Fitting an antibody to the helical face of Alba

How can antibody loops cover exposed nonpolar side chains while accommodating the polar and charged groups around them? That is the problem on this face of Alba, a DNA/RNA-binding protein from a Candidatus Bathyarchaeota archaeon, where helices display leucine, methionine and phenylalanine among serine, asparagine, lysine and arginine. All structures and binding changes here come from computation, and none is an experimental observation.

Target sequence: MEALGEVFIGKKPAMNYVSAALLQLAEKSKICVKARGRMIAKAVTVAEMIKRFNKNIDVESIKIGSEERTAENAGRTRYVSIIEILLSKKEA

Starting antibody Fv: VH: EVQLLESGGGLVQPGGSLRLSCAASGFTVLKSLMSWVRQAPGKGLEWVSAIFIGGDSTYYADSVKGRFTISRDNSKNTLYLQMNSLRAEDTAVYYCAKMFFGEDDEDFWGQGTLVTVSS VL: DIVMTQSPDSLAVSLGERATINCKSSQSLLEFDPDGIFRAWYQQKPGQPPKLLIYWASNRASGVPDRFSGSGSGTDFTLTISSLQAEDVAVYYCQQQYDLPFTFGQGTKVEIK

Structure prediction before any mutation:
Amino acid sequence: MEALGEVFIGKKPAMNYVSAALLQLAEKSKICVKARGRMIAKAVTVAEMIKRFNKNIDVESIKIGSEERTAENAGRTRYVSIIEILLSKKEA
Amino acid sequence: EVQLLESGGGLVQPGGSLRLSCAASGFTVLKSLMSWVRQAPGKGLEWVSAIFIGGDSTYYADSVKGRFTISRDNSKNTLYLQMNSLRAEDTAVYYCAKMFFGEDDEDFWGQGTLVTVSS
Amino acid sequence: DIVMTQSPDSLAVSLGERATINCKSSQSLLEFDPDGIFRAWYQQKPGQPPKLLIYWASNRASGVPDRFSGSGSGTDFTLTISSLQAEDVAVYYCQQQYDLPFTFGQGTKVEIK
């Protein structure tokens, strides 16, 4: 059982990210669901759906923060909110 | 090309057992949502059991819990349904299906295998 | 288990006319996901296994003609065949994929009037 997978939440339907995460959990012991800005609510949805479809998975930790946004034409530093939801297999 | 081929159906007495097999080709059973769906003669579809993508998470309809066991053999790319303590109401065509889940916009079903439970 | 109730049980429609099938779930299949990913419709023609028609409430599966459409939210959703064709004679099933077990409706038989 390898350590950590990742799923970055984007504009595709939520179920696409759920199925990718479930597939990685066949080979990995943990999966980190990551999102930025307006995708944060969707990341929470995806994490909850993963738990619904795999009863052996639970949220281990949730990390929130900010990242400096690289703005091509902005001229000013901007920040975007982030979330990282770590899901792992429950202990037997 | 995706194919699902069920086998193992037949006539059995109440209380007996059967093991259904579903040989899959054209995709990987481990990476798919696989289900058994049954249809009694002249009746509608009844979802029976599923095994989820990437794990051993298995699920059963209330009507079969404790009596039926879904499993897979990844080395043979084959899905199984072990049916114990069979009852007359279990008489149906049993379909093996790769259900839609995630990125594909298609499902795939086998032709079905008939299970008849009668004295 | 979430119970899916279809209406009508059978429906006779003239060729070229509109057919409408309703499905009601025993609890809401919606909420914090606007994609509506918990609803599907299947078609089963005589002597054949079922085939997916509509996924995620309103998306047509591969090869499904555009006369088929799905809609609805919460507990109520609808399959519409805008102009019935002879090859559309079948039994239609709704399915929920919100919570396990992923239950089917009892089916609606569509026939030519």

Antibody residues are marked HC (heavy chain) or LC (light chain), and unmarked residues belong to the target. Numbering runs sequentially along each chain. Each design is compared with the reference, the best design so far, initially the starting antibody.

Q: HC I53 rests against L22 and L23, HC G54 grazes L22, L25 and A26, and LC D35 skims P13 and A14. What do HC I53→N, HC G54→N and LC D35→L do?

A: Predicted binding is greatly reduced, and the antibody cannot be placed reliably. Polar amides probably suit the leucine patch poorly, though no mutation is tested alone.

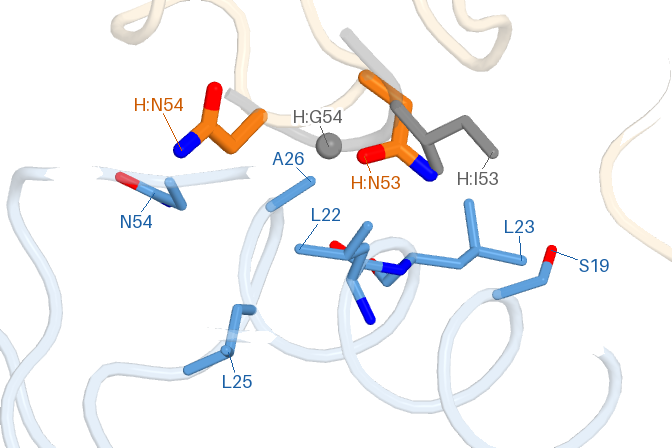
HC I53→N and HC G54→N near L22, L23 and A26, with old side chains gray, new ones orange and target residues blue. Here and below, any dashes link polar atoms that lie close in one sampled model; the text follows the consensus of the predictions, so the two can differ.

Q: LC F32 lightly touches T45 and R52, as LC D33 does A14 and LC Q97 does F53. How do LC F32→S, LC D33→N and LC Q97→Y fare?

A: They are predicted to be tolerated, and the reference stays. LC N33 meets K42 and T45 and LC E31 forms a salt bridge with R52, but HC Y59 loses its hydrogen bond to the F53 backbone. Gains and losses may cancel.

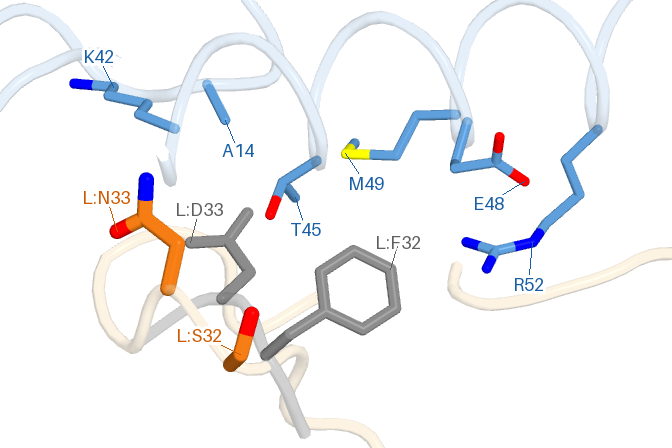
LC D33→N and LC F32→S near K42, T45 and R52.

Q: HC I53 covers L22 and L23, while HC Y59 hydrogen-bonds to the F53 backbone and leans on K55. What follows from HC I53→D with HC Y59→F?

A: The predicted effect is negative, leaving the binding geometry uncertain. Burying a carboxylate against leucines is probably costly. Phenylalanine also lacks tyrosine's hydroxyl, and the two effects cannot be separated.

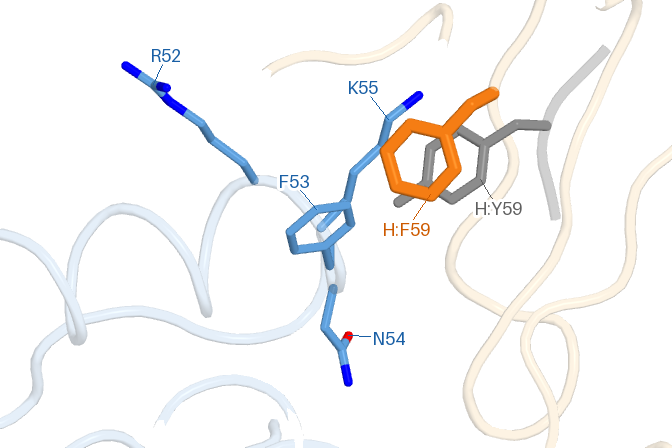
HC Y59→F beside F53 and K55.

Q: HC Y59 engages F53 and K55, and LC D33 brushes A14. What about HC Y59→L with LC D33→H?

A: Predicted binding is essentially unchanged, so neither is kept. HC L59 makes no lasting contact, but LC H33 reaches K42 and T45, and salt bridges link HC D56 to K89 and LC E31 to R52. The tyrosine seems dispensable when other contacts compensate.

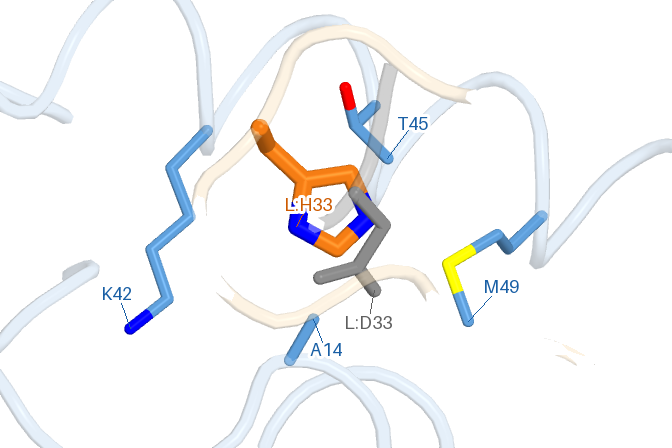
LC D33→H near A14, K42 and T45.

Q: HC G54 grazes L22, L25 and A26, LC F32 grazes T45 and R52, and LC Y98 lies against R52. What comes of HC G54→R, LC F32→L and LC Y98→G?

A: The combination is predicted to be damaging and yields no dependable structure. Arginine may crowd the helix, while glycine removes the ring that supported R52.

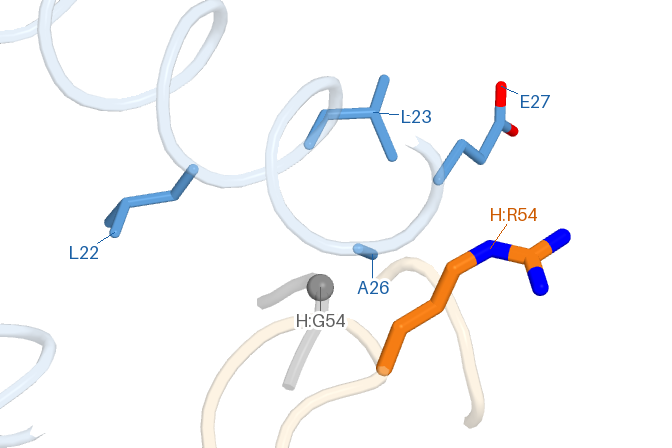
HC G54→R near L22, L23 and A26.

Q: HC Y59 contacts the F53 backbone and K55, whereas LC G36 and LC R39 have no consistent partner. What happens with HC Y59→H, LC G36→T and LC R39→L?

A: Predicted binding is improved, and this becomes the reference. Histidine keeps the backbone hydrogen bond, and neither LC position gains a steady contact. Elsewhere, HC I53 reaches S19, HC F101 reaches V18 and HC D56 pairs with K89, while LC I37 leaves M15. The loops may settle differently, but no single mutation can be credited.

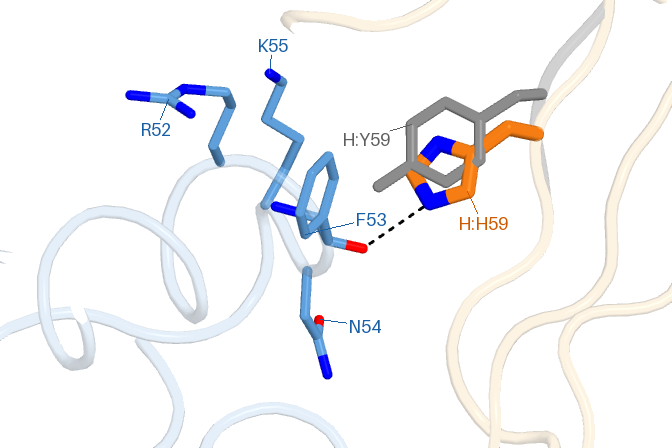
HC Y59→H beside F53 and K55.

Q: HC D56 forms a salt bridge with K89, and LC P34 sits against K42. How does HC D56→N with LC P34→Q compare?

A: Predicted binding stays about level, and the reference stands. HC N56 hydrogen-bonds to the L25 backbone instead, and LC Q34 spreads across A14, K42 and T45. These polar contacts appear exchangeable.

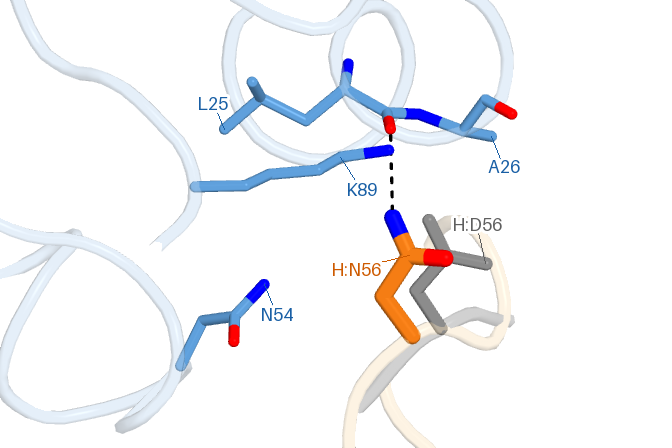
HC D56→N near L25 and K89.

Q: HC S57 hydrogen-bonds to the F53 backbone and touches N54, LC D99 meets R52, and LC F102 lies against F53. What do HC S57→R, LC D99→N and LC F102→Y bring?

A: The predicted effect is strongly negative, with no trustworthy placement. Adding positive charge and removing negative charge near R52 and K55 may be unfavorable, as may a hydroxyl beside the F53 ring.

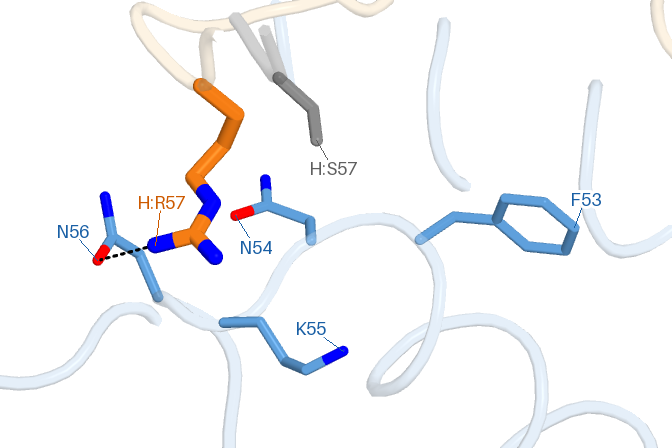
HC S57→R near F53, N54 and K55.

Q: HC F101 spans M15, V18, S19, L22 and F53, LC F102 also meets F53, and HC S57 contacts the F53 backbone and N54. What results from HC S57→R, HC F101→H and LC F102→Q?

A: Predicted binding is sharply reduced. HC H101 retains only M15 and a backbone hydrogen bond to S19, LC Q102 disengages, and HC R57 touches N54 without the serine's hydrogen bond. The K89 salt bridge also goes. Lost nonpolar packing is a likely cause.

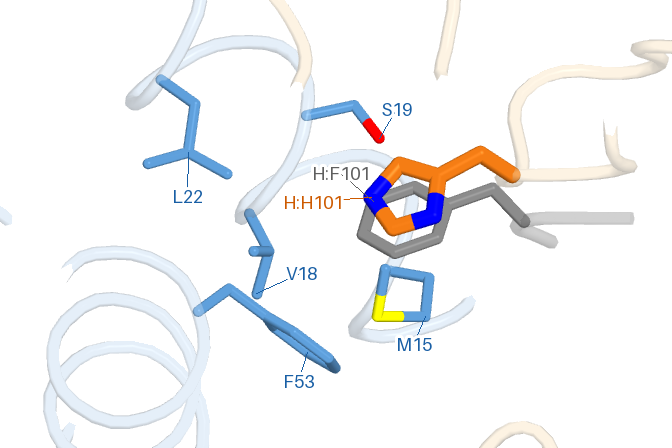
HC F101→H among M15, V18, S19, L22 and F53.

Q: HC S57 and HC H59 hydrogen-bond to the F53 backbone, HC S57 also touches N54, and HC G102 skims M15 and N16. What do HC S57→N, HC H59→Y and HC G102→E do?

A: They are predicted to be advantageous and give a new reference. HC N57 hydrogen-bonds to N54, and the restored tyrosine keeps the backbone bond while regaining K55. HC E102 lies along M15 and N16 and hydrogen-bonds to S19. Together these plausibly outweigh the lost K89 salt bridge.

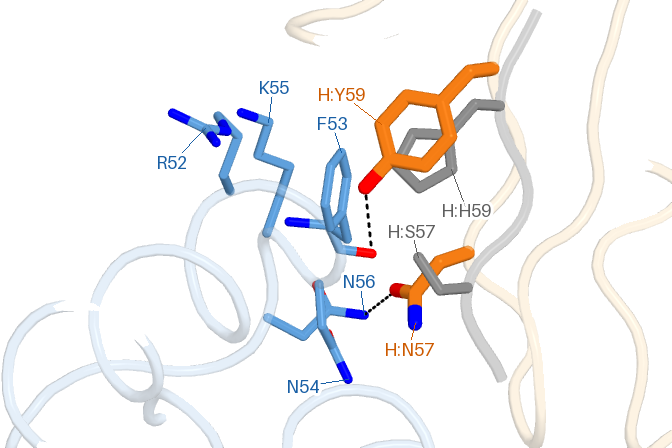
HC S57→N and HC H59→Y beside F53, N54 and K55.

Q: HC F101 covers M15, V18, S19, L22 and F53, and LC F102 adjoins F53. How do HC F101→Y and LC F102→W fare?

A: The pair is predicted to be severely damaging, and the complex cannot be modelled with confidence. Both residues remain aromatic, so the added bulk or polar groups probably fit poorly around F53.

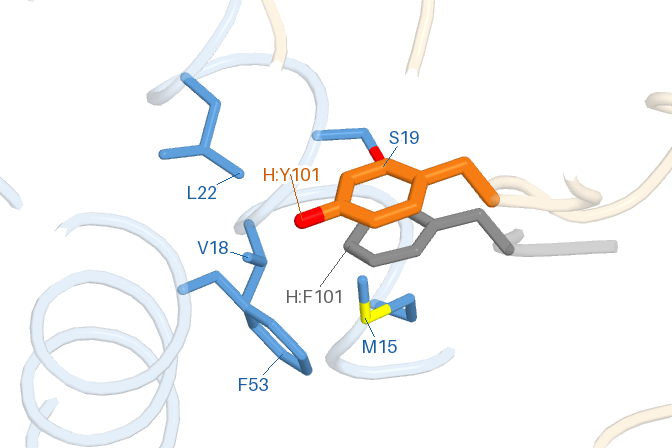
HC F101→Y among M15, V18, L22 and F53.

Q: LC F32 makes a backbone hydrogen bond with T45, and LC F38 touches M15 and M49. What follows from LC F32→Y with LC F38→L?

A: The predicted effect is positive, and both enter the reference. LC Y32 now rests against T45, and LC L38 keeps M15 but releases M49. LC D33 loses its hold on A41 and T45, and HC K31 loosens from L23. These contacts do not explain the gain.

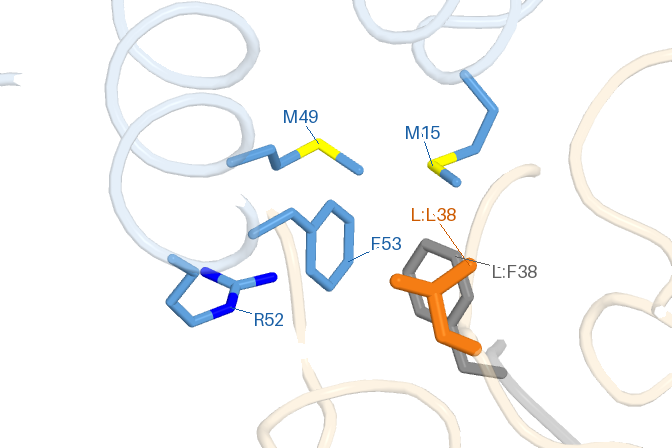
LC F38→L near M15 and M49.

Q: HC K31 brushes L23, HC E102 touches N16 and hydrogen-bonds to S19, and LC E31 has no stable partner. What about HC K31→I, HC E102→K and LC E31→L?

A: Predicted binding is about the same, so the reference holds. HC I31 meets L23, and LC L31 meets T45 and M49. HC K102 still lies along N16 and S19 but loses the hydrogen bond, and LC D99 loses its salt bridge with K55. Nonpolar gains may offset polar losses.

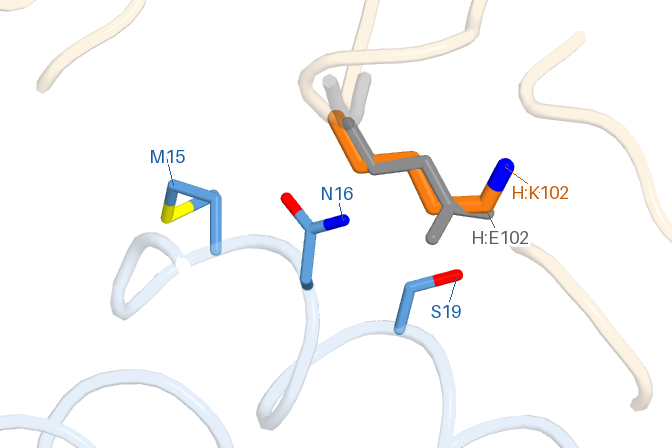
HC E102→K beside N16 and S19.

Q: HC F52 rests on F53, HC Y59 contacts F53 and K55 with hydrogen bonding to the backbone, and LC Y98 flanks R52 with a backbone hydrogen bond. What comes of HC F52→Y, HC Y59→T and LC Y98→V?

A: Predicted binding is much reduced. HC Y52 still meets F53, but HC T59 disengages, LC V98 only grazes R52, and LC D99 slips off R52. Shortening both tyrosines probably leaves this stretch poorly held.

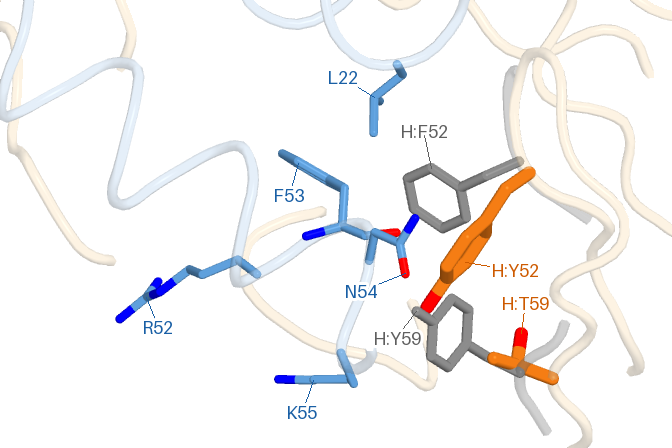
HC F52→Y and HC Y59→T around R52, F53 and K55.

Q: HC I53 touches L23, while HC E103 touches P13 and makes a backbone hydrogen bond with N16. What happens with HC I53→L and HC E103→P?

A: They are predicted to be tolerated, without displacing the reference. HC L53 extends over S19, L22 and L23, preserving the nonpolar match. HC P103 meets P13 and N16 without the hydrogen bond, but HC E102 now bonds to N16, perhaps compensating.

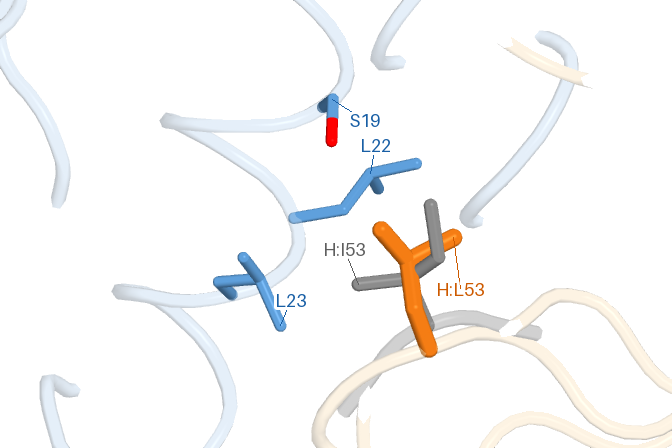
HC I53→L against S19, L22 and L23.

Q: HC I53 meets L23, HC E103 meets P13 and N16, and LC L100 skims R52 and K55. What if HC I53→L and HC E103→P are joined by LC L100→V?

A: Predicted binding is effectively unchanged, and the reference remains. HC L53 again covers S19, L22 and L23, HC P103 keeps P13, and LC V100 only grazes K55. That LC side chain seems to contribute little.

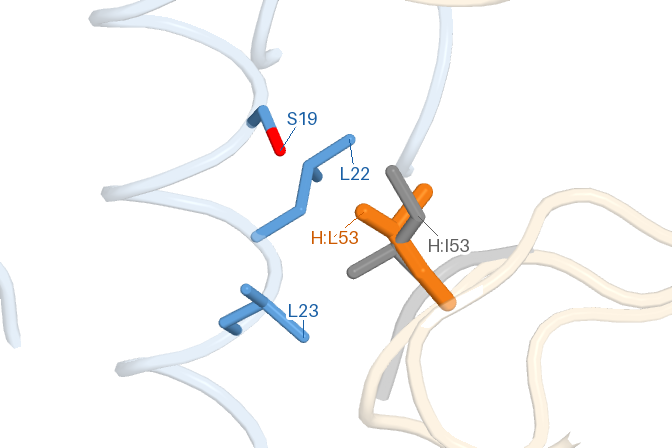
HC I53→L with S19, L22 and L23.

Q: HC K31 brushes L23, HC F52 lies against F53, and HC E103 engages P13 and N16. How do HC K31→R, HC F52→V and HC E103→F compare?

A: The predicted effect is heavily negative. HC R31 reaches L23, but HC V52 scarcely meets F53, HC F103 only skims N16, and HC F101 loses V18. Valine is probably too short to replace the ring, though the bulky HC F103 may share responsibility.

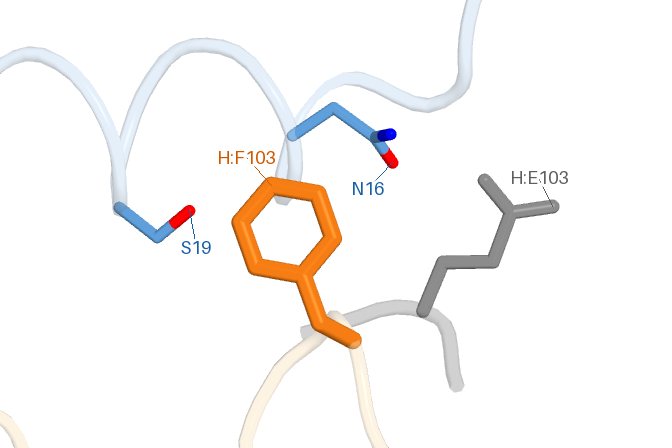
HC E103→F near N16 and S19, with the old binder overlaid on the new pose.

The best design overall is the reference established by LC F32→Y and LC F38→L. It also carries HC S57→N, HC G102→E, LC G36→T and LC R39→L. Its predicted binding is greatly improved over the start, and its interface is modelled with confidence.

Final sequence: VH: EVQLLESGGGLVQPGGSLRLSCAASGFTVLKSLMSWVRQAPGKGLEWVSAIFIGGDNTYYADSVKGRFTISRDNSKNTLYLQMNSLRAEDTAVYYCAKMFFEEDDEDFWGQGTLVTVSS VL: DIVMTQSPDSLAVSLGERATINCKSSQSLLEYDPDTILLAWYQQKPGQPPKLLIYWASNRASGVPDRFSGSGSGTDFTLTISSLQAEDVAVYYCQQQYDLPFTFGQGTKVEIK

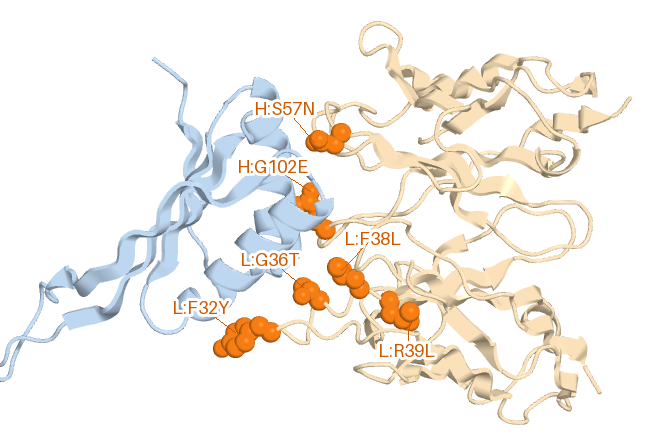
The whole final complex, with the target pale blue, the binder pale orange and side chains that differ from the start as orange spheres.

The predictions favor a nonpolar center bordered by hydrogen bonds, although grouped mutations make each preference an inference. Phenylalanines at HC 52, HC 101 and LC 102 surround F53, with HC F101 also covering M15, V18 and L22. HC 53 suits isoleucine or leucine against the leucine patch, and LC T36, LC L38 and LC W56 meet M15.

Around this center, the predictions favor HC N57 for N54, tyrosine or histidine at HC 59 for the F53 backbone, and LC Y98 and LC D99 for R52 and K55. HC E102 hydrogen-bonds to S19, though lysine there and proline at HC 103 are tolerated in combination. The LC loop near K42 and T45 accepts varied side chains.

The changes to avoid, judging by the predictions, are polar residues at HC 53, larger residues at HC 54, arginine at HC 57, small residues at LC 98, and shrinking, enlarging or adding polarity to the phenylalanines around F53.